Researcher: The target is cobalamin adenosyltransferase: MTDKEMINRITENLITSINNSALTLKIAKKIIQKAEEKAEEIKVATVITVVDEGGNLVAVHRMDDSLLISLSASFNKAYTAIALKMPTEKLYDLVLPGKPFYGLESIESGKICVFGGGIPIIKNGRFIGAVGVSGGTIEQDILIANSAIVED

The starting design is a 70-residue minibinder: SEEEEEKRELRKEARELMEAIKEEIRRIERQMREHGDQFSEEEKREMRENLRNLRQDLKELRELYEALGQ

How does it sit?

Modeller: The structures and binding effects described here are all computed, not measured. The binder lays two helices against the target. Its L10, L17, L61 and L64 cover a target helix around I7 and I10, while its E13, E24 and E60 form salt bridges with target K4, R126 and R9, respectively. Near the binder's connecting loop, H35 and F39 meet the target's strand residues F127 and I122.

Researcher: Binder D57, in the second helix, rests against target I10. What does D57E do?

Modeller: Predicted binding is about the same, so the starting design remains the reference, the best so far on which each variant is built. The longer side chain keeps I10 and hydrogen-bonds to target N13, but binder I21 loses target L14, possibly offsetting that.

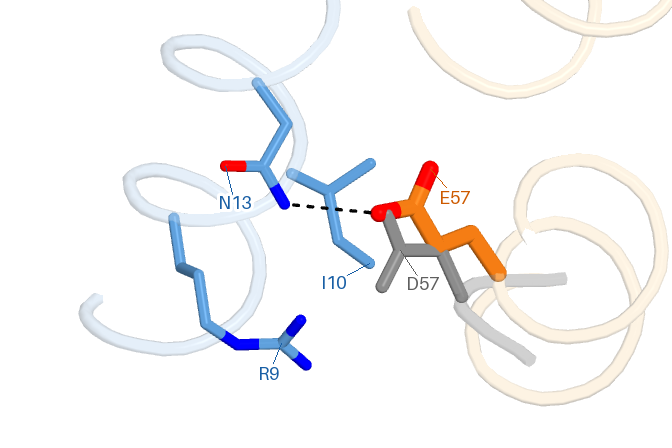
D57E beside target R9, I10 and N13, with the old side chain gray, the new one orange and target residues blue. The close-ups each come from a single predicted structure, whose polar contacts are dashed; the discussion ignores those that don't recur across predictions.

Researcher: And E6R, at a first-helix position with no steady target contact?

Modeller: The prediction hardly moves. Arginine finds no lasting partner either, which probably explains why reversing the charge matters little.

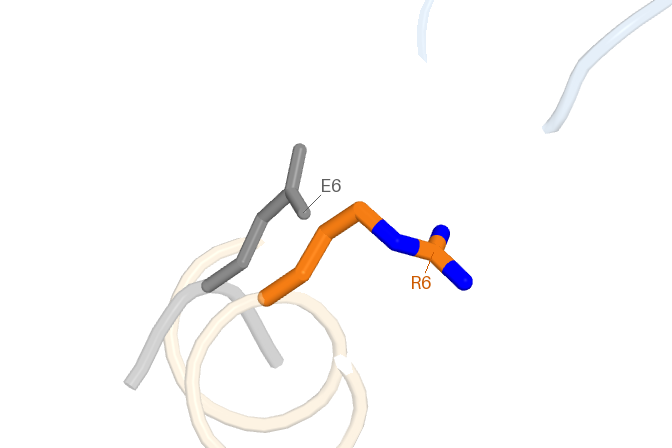
E6R, with no target residue near enough to draw.

Researcher: What about L17Y+R27E+Q38L+L64N? Binder L17 and L64 cover the target helix around I7, R27 hydrogen-bonds to the target backbone at N124 and G125, and Q38 does so at K85.

Modeller: That is a large predicted loss, and the variant cannot be placed reliably on the target. Replacing two leucines with bulkier or polar residues may spoil the hydrophobic face, but no single mutation can be blamed.

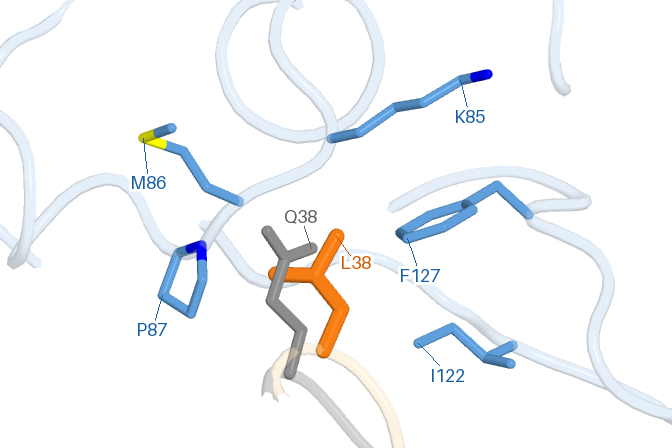
Q38L near target K85, P87, I122 and F127, with the variant laid onto the reference pose.

Researcher: Binder E42, early in the second helix, lies against target E151, a like charge. How does E42S fare?

Modeller: It comes out level and is not kept. Serine makes no steady contact, and binder I21 loses target L14. Any repulsion relieved seems to count for little.

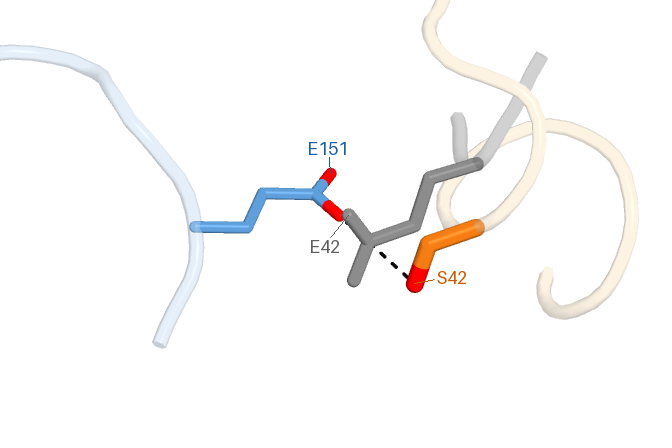
E42S beside target E151.

Researcher: Binder Q38 ends the first helix, bonded to the backbone of target K85. What happens with Q38A?

Modeller: Predicted binding is essentially unchanged, and the reference stays. Alanine gives up the hydrogen bond and touches target F127, while binder H35 reaches target K85. The new packing may compensate for the bond.

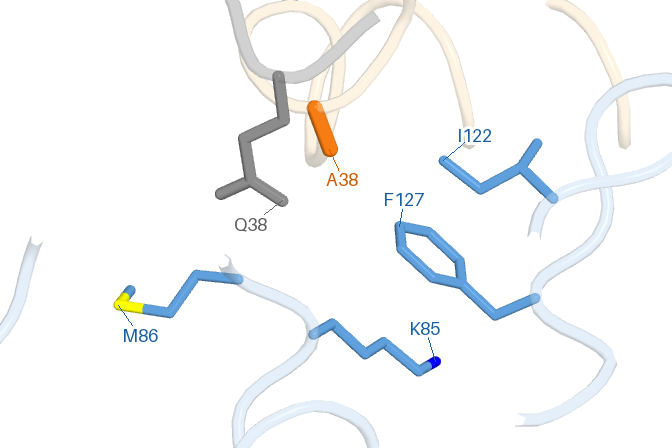
Q38A with target K85, M86, I122 and F127.

Researcher: In the binder's loop, F39 leans on target I122. What of F39L?

Modeller: It comes out ahead in the prediction and becomes the reference. Leucine still meets I122, and binder H35, S40 and E43 gain contacts with target I122, V150 and K123, respectively. A smaller hydrophobic side chain may let the surrounding segment settle closer.

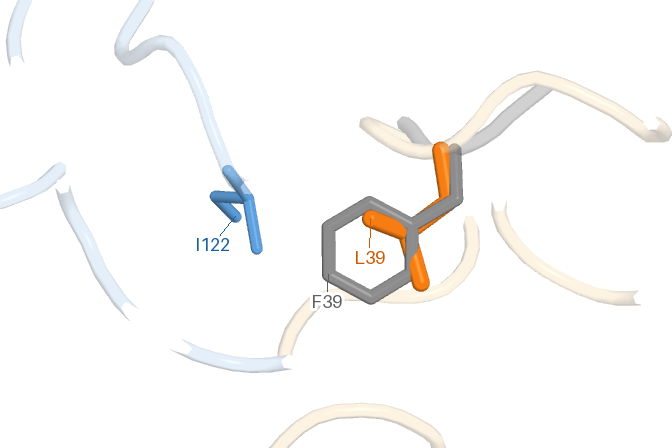
F39L at target I122, with the old binder laid onto the new pose.

Researcher: Binder D57 still touches target I10. What does D57E do on this reference?

Modeller: Here it is predicted to bind much worse. Glutamate again touches I10 and bonds to target N13, so the local contacts don't explain the difference. The contacts gained with F39L disappear, which may indicate a shift in how the whole binder sits.

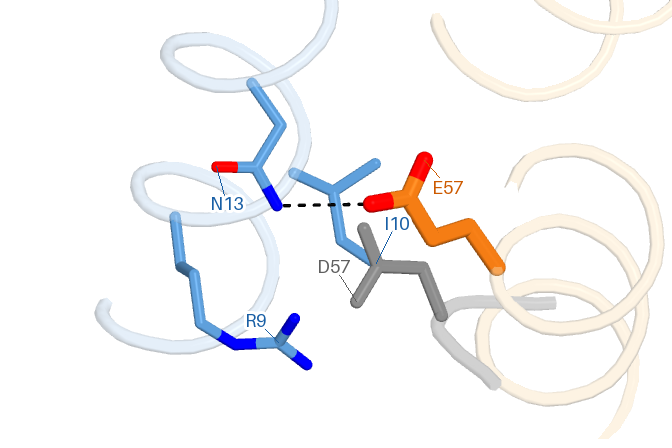
D57E near target R9, I10 and N13.

Researcher: Consider A14D+L39K+E43K+L61A. Binder A14 grazes target I7, while L39 and L61 meet target I122 and I10. Binder E43 has a salt bridge to target K123 and a hydrogen bond to the backbone of target N124.

Modeller: The variant falls far behind in the prediction. Binder D14 presses against target I7, K39 leaves target I122, A61 scarcely reaches target I10, and K43 sits by the like charge of target K123. Lost hydrophobic packing and charge repulsion could both contribute.

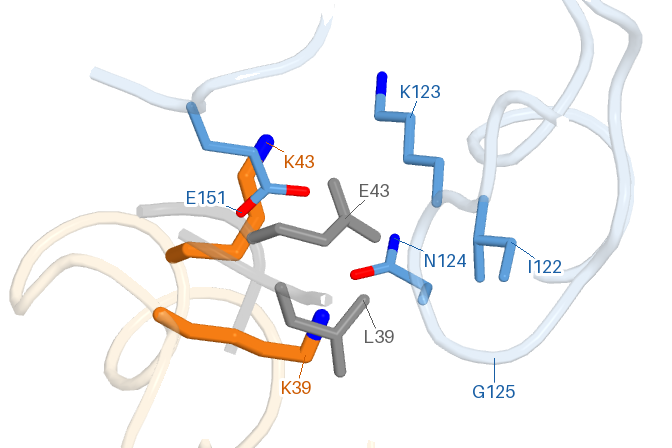
E43K and L39K among target I122, K123, N124, G125 and E151.

Researcher: And E43K alone, replacing that second-helix partner of target K123 and N124?

Modeller: Even alone, it is computed to be strongly unfavorable. Lysine touches K123 but has neither the salt bridge nor the backbone bond, and binder E46 loses its own bridge to K123. A positive charge appears ill-suited beside this target lysine.

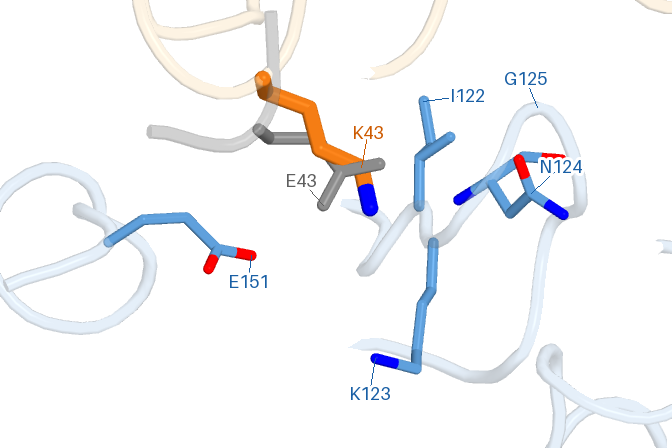
E43K with target I122, K123, N124, G125 and E151.

Researcher: How about L39Y+E46Q+L61D+L68A? Binder L39 and L61 contact target I122 and I10, E46 pairs with target K123, and L68 brushes target D3.

Modeller: This is a far poorer predicted binder, with no dependable bound arrangement. Burying aspartate against target I10 would plausibly be costly, though its effect cannot be separated from the others.

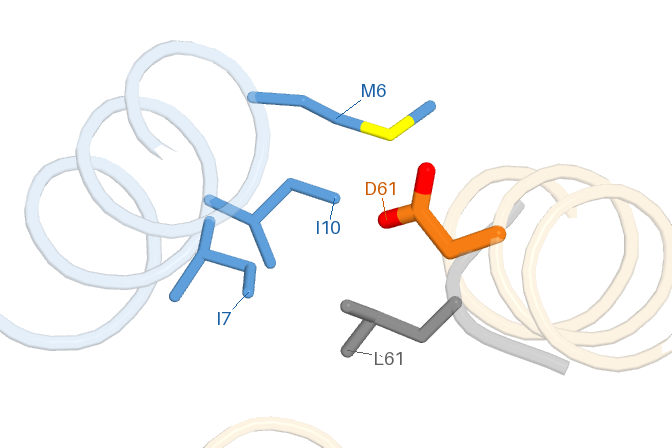
L61D near target M6, I7 and I10, with the variant laid onto the reference pose.

Researcher: Binder Q31, in the first helix, touches target G125. What does Q31M give?

Modeller: A predicted gain, so it joins F39L in the reference. Methionine keeps G125 and also reaches target I122 and F127. Its flexible, nonpolar chain probably suits that hydrophobic patch better than an amide does, although some contacts go, including binder R27's bond to target N124.

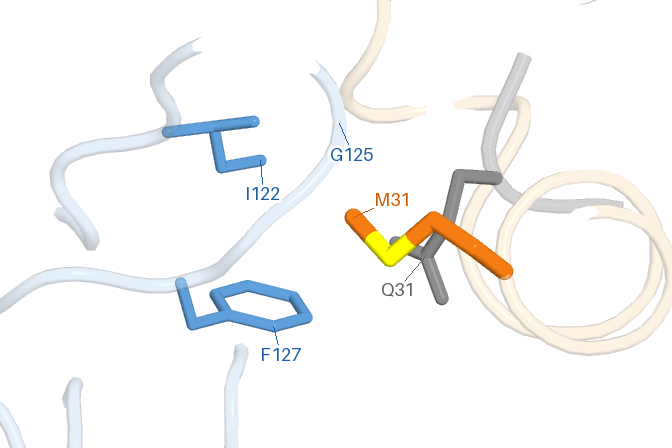
Q31M beside target I122, G125 and F127.

Researcher: Binder E60, in the second helix, forms a salt bridge with target R9. What about E60M?

Modeller: The prediction is about even, leaving the reference as it is. Methionine trades the bridge for contact with target M6, apparently an exchange of similar value.

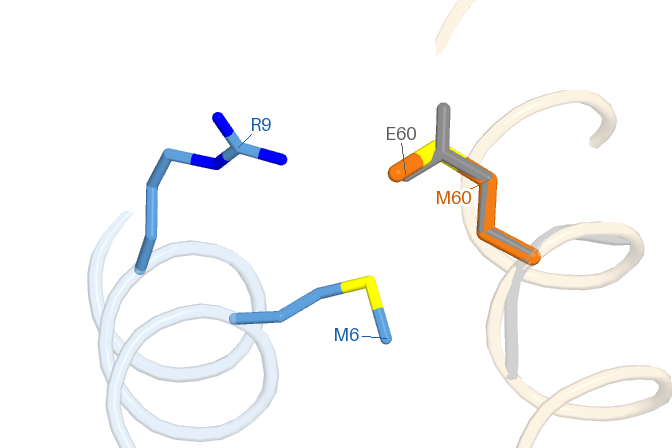
E60M with target M6 and R9, the old binder laid onto the new pose.

Researcher: Take Q38L+E43Q+L54T+E60M. Binder Q38 now bonds to the backbone of target K85 and touches target P87 and F127. Binder E43 and L54 only skim target I122 and L14, respectively, and E60 pairs with target R9.

Modeller: The combination is predicted to bind better, and all four mutations enter the reference. Binder L38 nestles against target P87, I122 and F127, and Q43 hydrogen-bonds to the backbone of I122. Binder T54 has no steady contact, and M60 meets target M6. Fuller hydrophobic coverage and the new bond may help, but no mutation can be credited individually, and E60M alone was neutral.

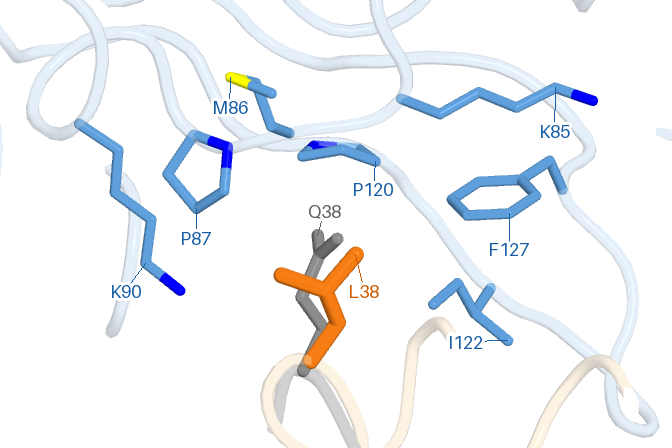
Q38L amid target K85, P87, K90, I122 and F127.

Researcher: With binder Q43 bonded to the backbone of target I122, what does Q43L do?

Modeller: It comes out behind in the prediction, so glutamine stays. Leucine touches I122, but its side chain cannot hydrogen-bond, suggesting that the polar interaction is worth more here than nonpolar contact.

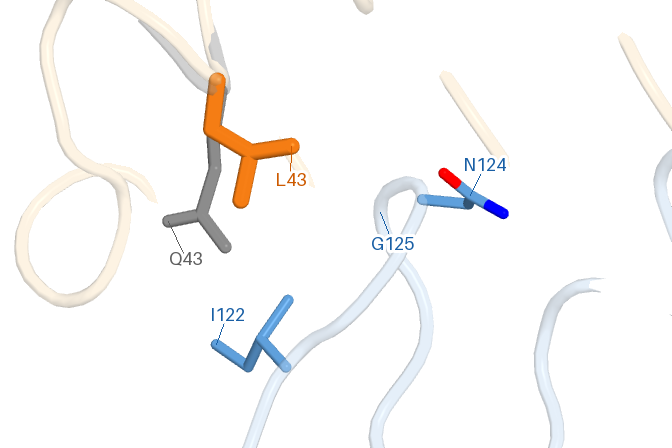
Q43L near target I122, N124 and G125.

Researcher: Binder N53, in the second helix, has no stable target partner. And N53Q?

Modeller: There is no appreciable predicted change, and it is not kept. Glutamine also makes no lasting contact, so the extra length seems to offer nothing.

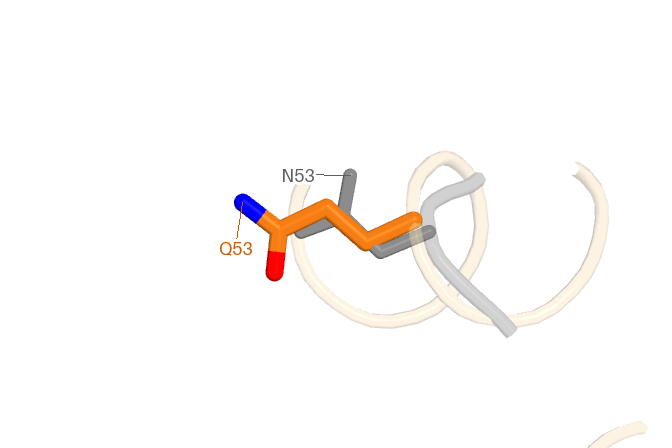
N53Q, with no target residue close enough to show.

Researcher: What about E13F+L17F+I21T+H35W, all in the first helix? Binder E13 pairs with target K4, L17 touches target I7 and I10, I21 meets target I10, and H35 meets target F127.

Modeller: The predicted loss is large, and no trustworthy placement emerges. Three larger aromatic side chains may crowd the interface, and phenylalanine cannot keep the salt bridge, but the individual causes are unresolved.

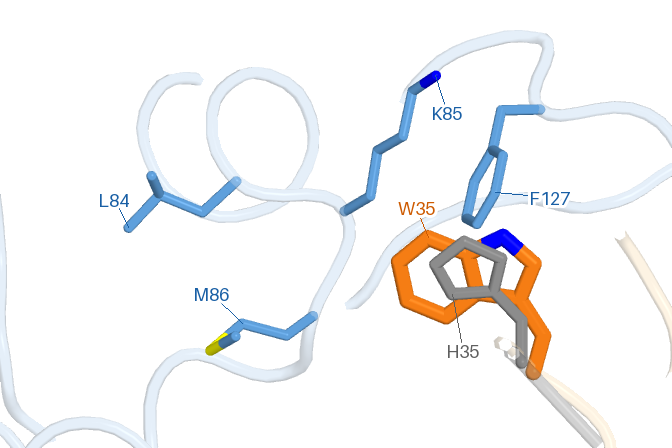
H35W near target L84, K85, M86 and F127, with the variant laid onto the reference pose.

Researcher: Which design is best overall?

Modeller: The one carrying Q31M+Q38L+F39L+E43Q+L54T+E60M, which is predicted to bind far better than the start and has a confidently modelled interface. Its sequence is: SEEEEEKRELRKEARELMEAIKEEIRRIERMMREHGDLLSEEQKREMRENLRNTRQDLKMLRELYEALGQ

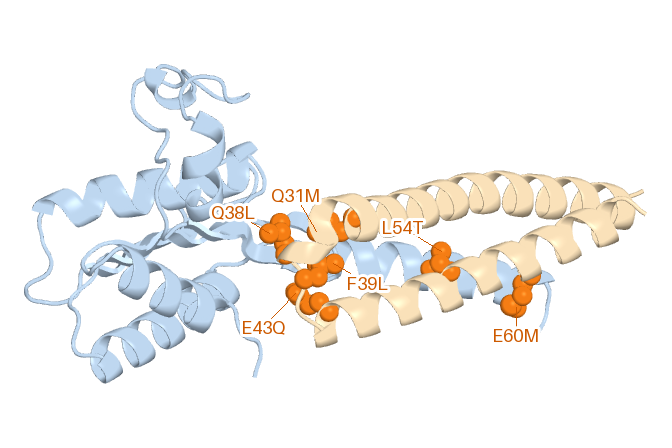
The final complex, with the target pale blue, the binder pale orange and side chains that differ from the start as orange spheres.

Researcher: What does this target want from a binder?

Modeller: The predictions favor hydrophobic cover over two patches. On the target helix, M6, I7 and I10 are covered by the binder's leucines 10, 17, 61 and 64 and isoleucine 21, though none of these was changed alone. Around target I122 and F127, the favored binder residues are methionine at 31 and leucine rather than phenylalanine at 39, with leucine at 38 supported only in combination.

Polar contacts border those patches. Binder position 43 favors a hydrogen-bonding side chain without positive charge, and the best design retains glutamates at 13 and 24 facing target K4 and R126. Binder positions 6, 42, 53 and 60 tolerate the substitutions tried.

The predictions argue against lysine or leucine at binder position 43, glutamate at 57 in the F39L background, and combined mutations that put charged, polar or bulky aromatic residues in place of the interface leucines.